# Substitutions in a nanobody designed against ribosomal protein bL17

The target is large ribosomal subunit protein bL17 from Blochmanniella floridana.

Target sequence: MKHQKRVLKFNRSGSHRDAMVKNMMIALILNHIIKTTLSKAKILRQFIEPVITRAKINTIANRRLIFAKIRNTDSVIKLFTQIGPHFYDRPGGYTRILKCGFRKGDNAPMAYIELVDRSKLVIKS

Starting nanobody, numbered sequentially along the chain: QLQLVESGGGLVQAGGSMRLSCAASRNITDYLMGWHRQAPGKQRELVAKIFGEYTGLADSVKGRFTISRDNTKNTVYLQMNSLKVEDTAVYYCAADRFFEPGEYWGQGTQVTVSS

Folding the sequences together gives this model.
Amino acid sequence: MKHQKRVLKFNRSGSHRDAMVKNMMIALILNHIIKTTLSKAKILRQFIEPVITRAKINTIANRRLIFAKIRNTDSVIKLFTQIGPHFYDRPGGYTRILKCGFRKGDNAPMAYIELVDRSKLVIKS
Amino acid sequence: QLQLVESGGGLVQAGGSMRLSCAASRNITDYLMGWHRQAPGKQRELVAKIFGEYTGLADSVKGRFTISRDNTKNTVYLQMNSLKVEDTAVYYCAADRFFEPGEYWGQGTQVTVSS
């Protein structure tokens, strides 16, 4: 039985994962592409895709709900103003993961995760 | 407290161009600004929105309309090109403070596209 070790790891992993995912979401929203480990890119995809789906419905309730998750004003504004409309007609699959070798030191598999059709999006200068 | 006044509407032939202006009574830097339209017998629909450098357009107007703003003049513009008869509507300027309840609306300006 691994329940005691999993409970401790789960609690710490959950809080650390939430902060990590939040920071990666902010980076992806603002920059449209990020480089991270393959495992983190897959986790980020699971969290960012429902967020983009909700951003297509631009109500104050949805803005506040997503702000509670991300806690970054500029990324939420960009999400509802630009990214939501960008994907309006796309039912899902807003991200693409591109494997890109291994990190020195620990040999972790690396990947880019990017917003689909990101060339049509403007990066804030 | 924020007042919005639209101008620039009127009659235009299909294929033509028109620019709408929305003058705000105060600084609009921190507002989500937008254009909506309501055609006869239809529900009001979003046309375009802008906050800072971020813009969004409804699918029906992508490639034909452009939204922009001049914060020094507290004005938002809707440039409408390649106009179609189905673009005929009353166009409304709208603003909100993004996270705060309450919306501000102009009185609207009529745009009529003739064939």

All structures and outcomes described here are computed predictions, and none has been measured.

(1) F99Y, in the nanobody's CDR3, is predicted to bind far more weakly than the starting design, which serves as the first reference. Phe99 rests against target residues Arg63, Phe67 and Val76, and its backbone forms a hydrogen bond to Arg64. With tyrosine, the binder cannot be placed reliably on the target. As the only addition is a hydroxyl group, the site probably lacks either room or a partner for a polar atom at the tip of the ring. Phe99 is kept.

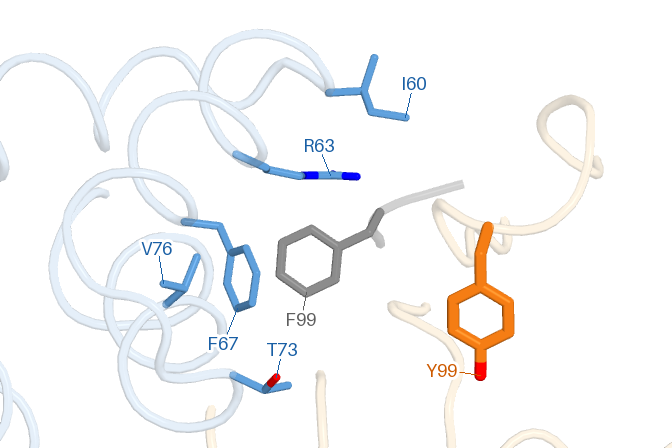
F99Y is laid onto the reference pose near target Arg63, Phe67 and Val76, with the old side chain gray, the new one orange and target residues blue. In every panel, a dashed line is a polar contact in that particular model; only those that persist from model to model count as bonds in the text.

(2) With E53Q, in CDR2, predicted binding is essentially unchanged. Glu53 only grazes the target's terminal Lys124 and Ser125. Gln53 settles against Lys124, but the binder's Tyr54 loses its own contact with that lysine. One contact seems to replace another, and the negative charge appears to matter little here. The reference keeps Glu53.

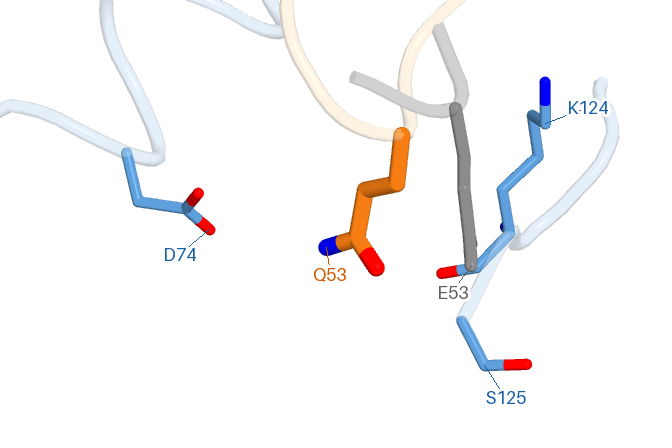
E53Q is shown with target Asp74, Lys124 and Ser125.

(3) The modelled interface deteriorates sharply with F98I, in CDR3. Phe98 lies against target Arg63, Val76, Ile77 and Phe80, with a hydrogen bond from its backbone to Arg63. The variant has no dependable pose and is set aside. Isoleucine is also hydrophobic, but it is smaller and branches near the backbone, so it may be unable to span the surface that a flat ring covers.

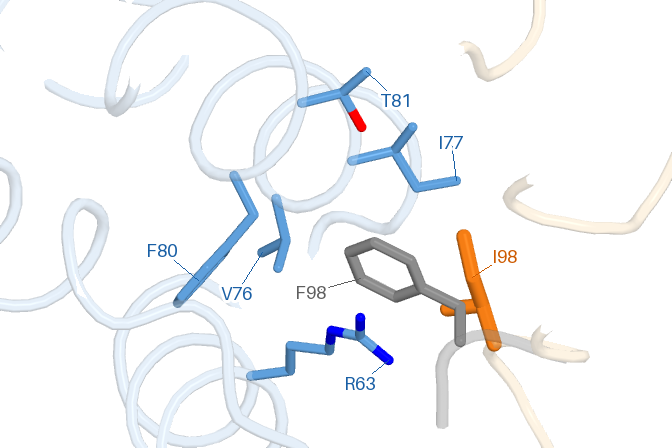
F98I is overlaid on the reference pose among target Arg63, Val76, Ile77 and Phe80.

(4) The CDR2 pair I50N/Y54V is predicted to bind more tightly. Ile50 makes only marginal contact with target Thr81, and Asn50 has no consistent partner. Tyr54 hydrogen-bonds to target Asp74 and lies against Asp74, Ile77, Lys78, Thr81 and Lys124, whereas Val54 keeps only the packing with Asp74 and Lys78. The binder also shifts: its Phe51 reaches target Thr73, its Thr55 backbone hydrogen-bonds to target Gln82, and its Lys62 bonds to the backbone of target Leu121. Binder Asp59 moves away from the like charge of target Asp89, although binder Asp96 loses its salt bridge to target Arg63. The benefit may come from this repositioning, but neither substitution can be credited alone. Both are carried into the new reference.

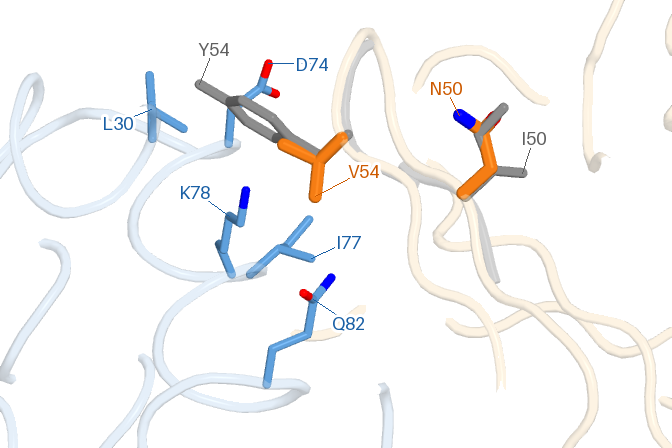
I50N/Y54V is shown near target Asp74, Ile77, Lys78 and Gln82, with the earlier binder laid onto the variant's pose.

(5) L32V/F98L is expected to bind much more weakly than this reference. Leu32, in CDR1, only brushes target Ile77 and Thr81, while Phe98 still covers the target patch around Val76 and Phe80. No clear binding mode emerges for the variant. Loss of the ring is the likelier cause, given the result for F98I, though a contribution from Val32 cannot be excluded. Neither substitution is retained.

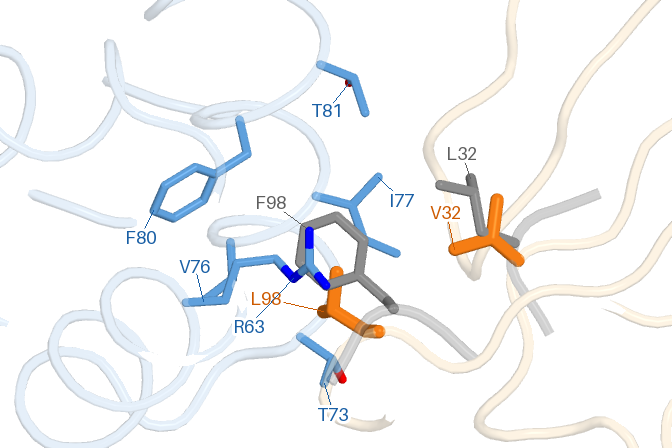
L32V/F98L is shown with target Arg63, Val76, Ile77, Phe80 and Thr81.

(6) With G52H/F99L, the modelled interface deteriorates severely. Gly52, in CDR2, sits at the edge of contact with target Asp74, and Phe99 packs against target Arg63, Arg64, Phe67 and Val76. The variant's placement is too uncertain to assign contacts. Leucine may fill the ring's site poorly, or histidine may crowd a loop position that had no side chain. The reference stands.

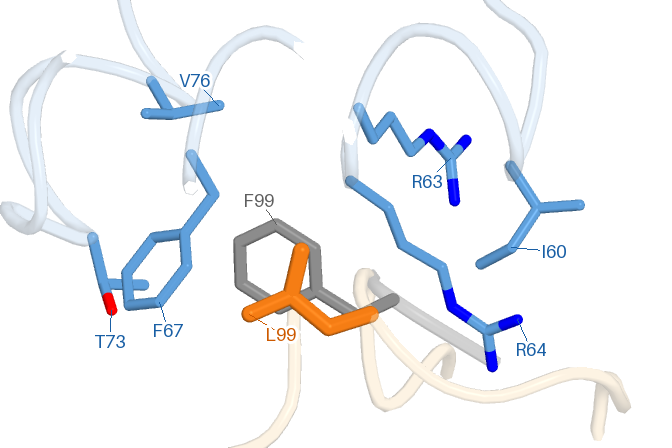
The F99L substitution is shown among target Arg63, Arg64, Phe67 and Val76.

(7) F98D is predicted to bind far more weakly. The contacts of Phe98 with target Arg63, Val76, Ile77 and Phe80 give way to an unresolved pose. Aspartate could in principle pair with the arginine, but the other neighbours are nonpolar, and burying a short, charged side chain among them is probably costly. Phe98 stays.

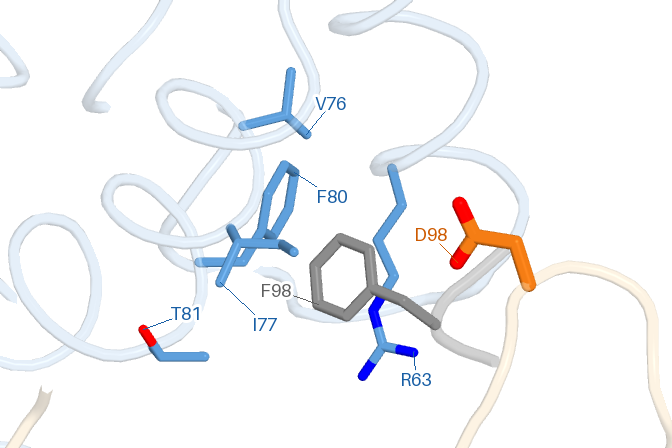
F98D is superimposed on the reference pose beside target Arg63, Val76, Ile77 and Phe80.

(8) For G52E/F99P, the prediction is much weaker binding. No trustworthy complex is obtained, and the pair is dropped. Glu52 would bring a negative charge to a position bordering target Asp74. Pro99 removes the ring that meets target Phe67 and Val76, and it constrains a stretch of backbone that hydrogen-bonds to target Arg64. Either change could account for the loss.

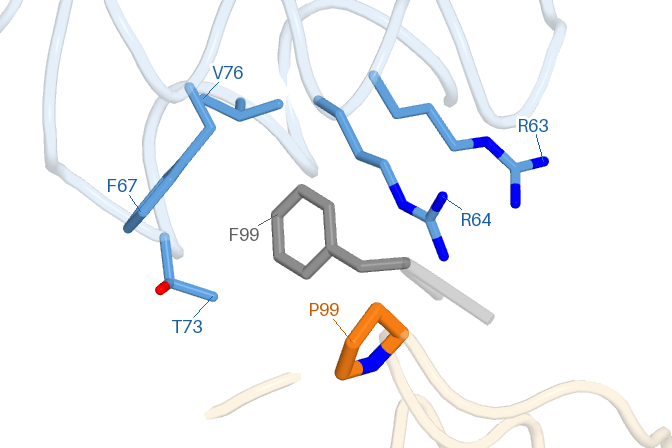
The F99P substitution is laid onto the reference pose near target Arg63, Arg64, Phe67 and Val76.

(9) G56V/F99M causes the modelled interface to deteriorate greatly. Gly56, in CDR2, lies just within reach of target Gln82 and Ile123, where valine might be too bulky. Methionine keeps position 99 hydrophobic but offers a flexible chain in place of the rigid face that meets target Arg63 and Phe67. The variant has no well-defined pose and is not kept. Its two effects cannot be separated, although every replacement of Phe99 so far accompanies a large loss.

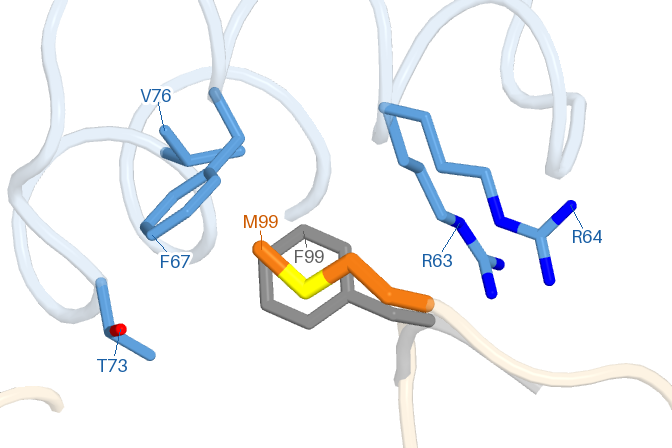
The F99M substitution is shown with target Arg63, Arg64, Phe67 and Val76.

(10) The variant F51L/F98T is computed to bind far more weakly. In the reference, Phe51 of CDR2 contacts target Thr73 and Ile77, and Phe98 meets the same Ile77 along with Arg63, Val76 and Phe80. With both rings gone, the binder finds no convincing position. Smaller side chains presumably leave this helical surface poorly covered, though the change at 98 might suffice by itself. Both phenylalanines remain.

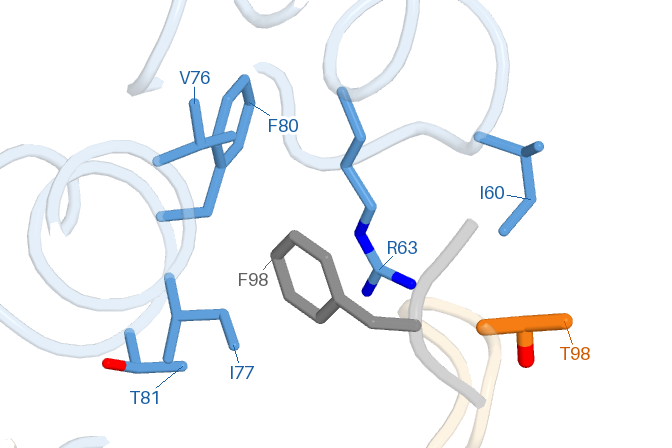
The F98T substitution is overlaid on the reference pose with target Arg63, Val76, Ile77 and Phe80.

(11) With D96E, in CDR3, the modelled interface improves. Since the shift in variant 4, Asp96 has had only slight contact with target Arg63, whereas Glu96 forms a salt bridge with it. Glutamate carries the same charge on a chain longer by one methylene group, which appears to supply the reach that this pose requires. The variant becomes the reference.

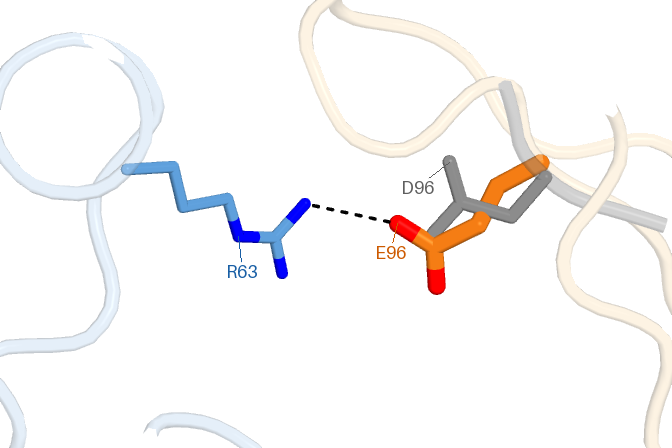
D96E is shown beside target Arg63.

(12) P101L, also in CDR3, is predicted to bind much more weakly. Pro101 scarcely meets target Ile60, yet the leucine variant cannot be positioned with any certainty. The contacts do not explain so large an effect. Proline may help to hold the loop in the shape that presents Phe98 and Phe99, and it is retained.

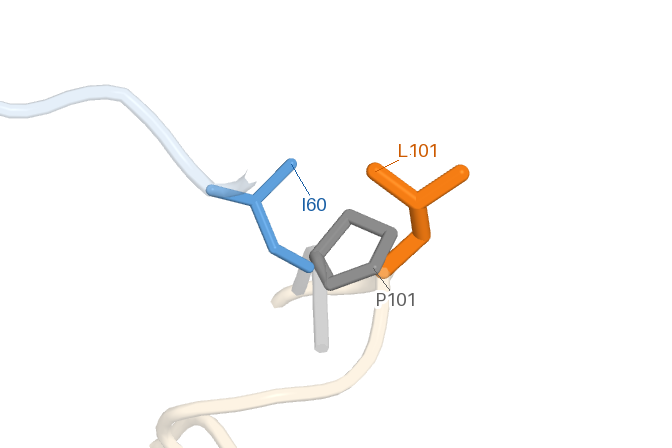
P101L is shown beside target Ile60.

(13) K49H, in CDR2, is expected to bind more tightly. Lys49 lies against target Ile123, while His49 contacts both Ile123 and Thr81. Elsewhere, binder Leu32 now packs against target Ile77, the backbone of binder Glu53 hydrogen-bonds to target Asp74, and binder Phe98 extends to target Thr81. A hydrogen bond from binder Lys62 to the backbone of target Ser119 is lost. A more compact, largely uncharged side chain may let the two surfaces settle closer together. His49 joins the reference.

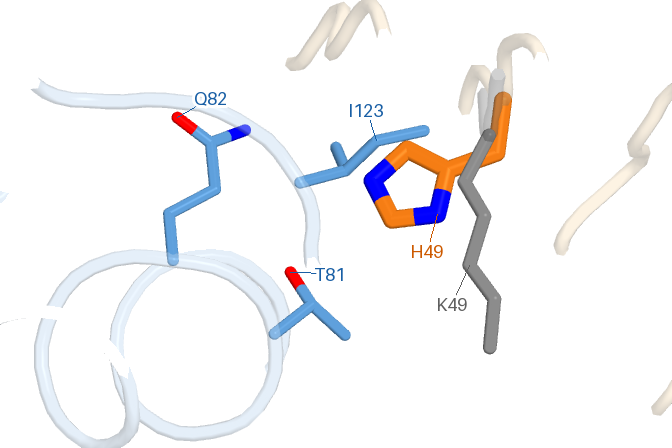
K49H is shown with target Thr81, Gln82 and Ile123.

(14) Under F51N, the modelled interface deteriorates drastically. Phe51 by now rests on target Thr73, Asp74 and Ile77, and the asparagine variant yields no reliable arrangement. Unlike variant 10, this change isolates position 51, and it suggests that a small polar amide cannot replace the ring's broad nonpolar contact. The reference is unchanged.

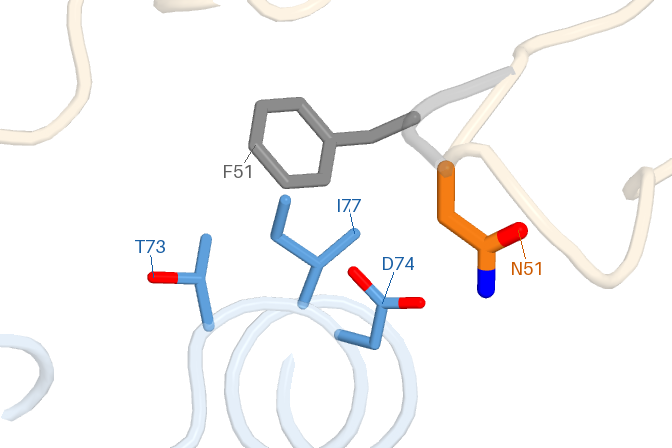
F51N is laid onto the reference pose against target Thr73, Asp74 and Ile77.

(15) F99N is modelled as binding far more weakly and is not adopted. Phe99 contacts target Arg63, Arg64, Phe67, Thr73 and Val76, but with Asn99 the binder's position is undetermined. Asparagine could in principle keep the backbone hydrogen bond to Arg64, so the loss points to the side chain. Together with F99Y, it suggests a site suited to a wholly nonpolar ring.

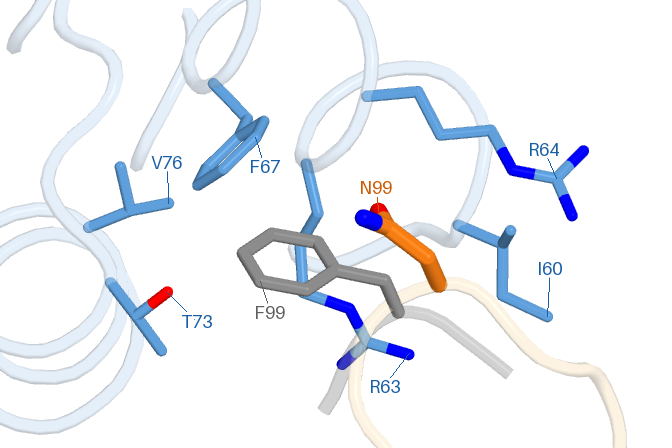
F99N is shown among target Arg63, Arg64, Phe67, Thr73 and Val76.

(16) H49L/T55Q leaves predicted binding about the same. Leu49 meets target Thr81 and Ile123 as histidine does, and Gln55 preserves the hydrogen bond to target Gln82, which is made through the binder's backbone. Binder Phe98 loses its contact with target Thr81. Both CDR2 positions seem to allow some variation, unless opposing effects cancel. The reference keeps His49 and Thr55.

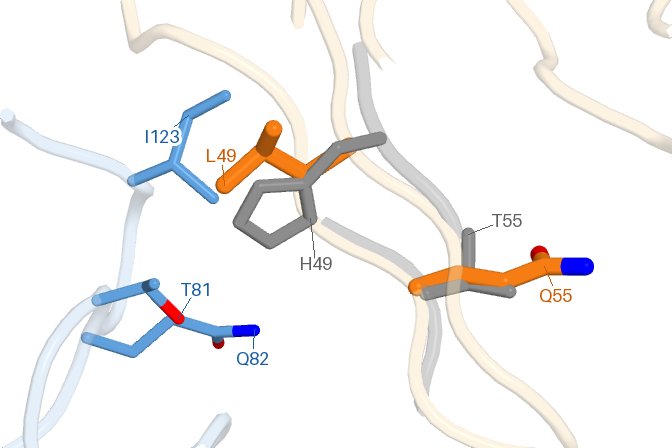
H49L/T55Q is shown with target Thr81, Gln82 and Ile123.

The best design overall is variant 13, which carries K49H/I50N/Y54V/D96E. Its interface is modelled with confidence, and it is predicted to bind far more tightly than the starting nanobody.

Final sequence: QLQLVESGGGLVQAGGSMRLSCAASRNITDYLMGWHRQAPGKQRELVAHNFGEVTGLADSVKGRFTISRDNTKNTVYLQMNSLKVEDTAVYYCAAERFFEPGEYWGQGTQVTVSS

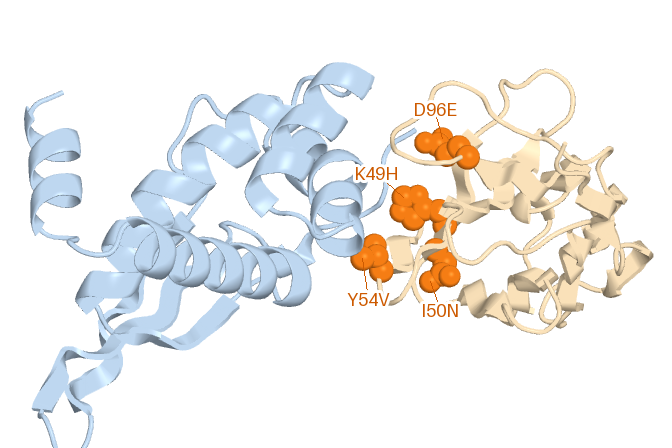
The final complex is shown with the target pale blue, the binder pale orange and the side chains of K49H/I50N/Y54V/D96E as orange spheres.

Against this target, the predictions favor phenylalanines at binder positions 51, 98 and 99, covering the helical surface formed by target Arg63, Phe67, Thr73, Val76, Ile77 and Phe80. Beside them, position 96 is best served by an acid long enough to reach target Arg63. Position 49 suits histidine, or apparently leucine, against target Thr81 and Ile123, and Asn50 and Val54 are favored as a pair. Backbone hydrogen bonds from binder Glu53, Thr55 and Leu57 to target Asp74, Gln82 and Ile123, respectively, extend the interface, while framework residues Leu46, Asp59 and Lys62 meet the target's terminal loop.

The predictions argue against shrinking any of the three rings to a polar side chain, adding a hydroxyl at 99, or exchanging Pro101 for leucine. Aliphatic replacements of the rings also fare badly, although only F98I shows this in isolation. Gly52 and Gly56 are changed only alongside Phe99, so their tolerance remains unknown. Positions 53 and 55, which bond to the target through their backbones, appear to leave more freedom in the choice of side chain.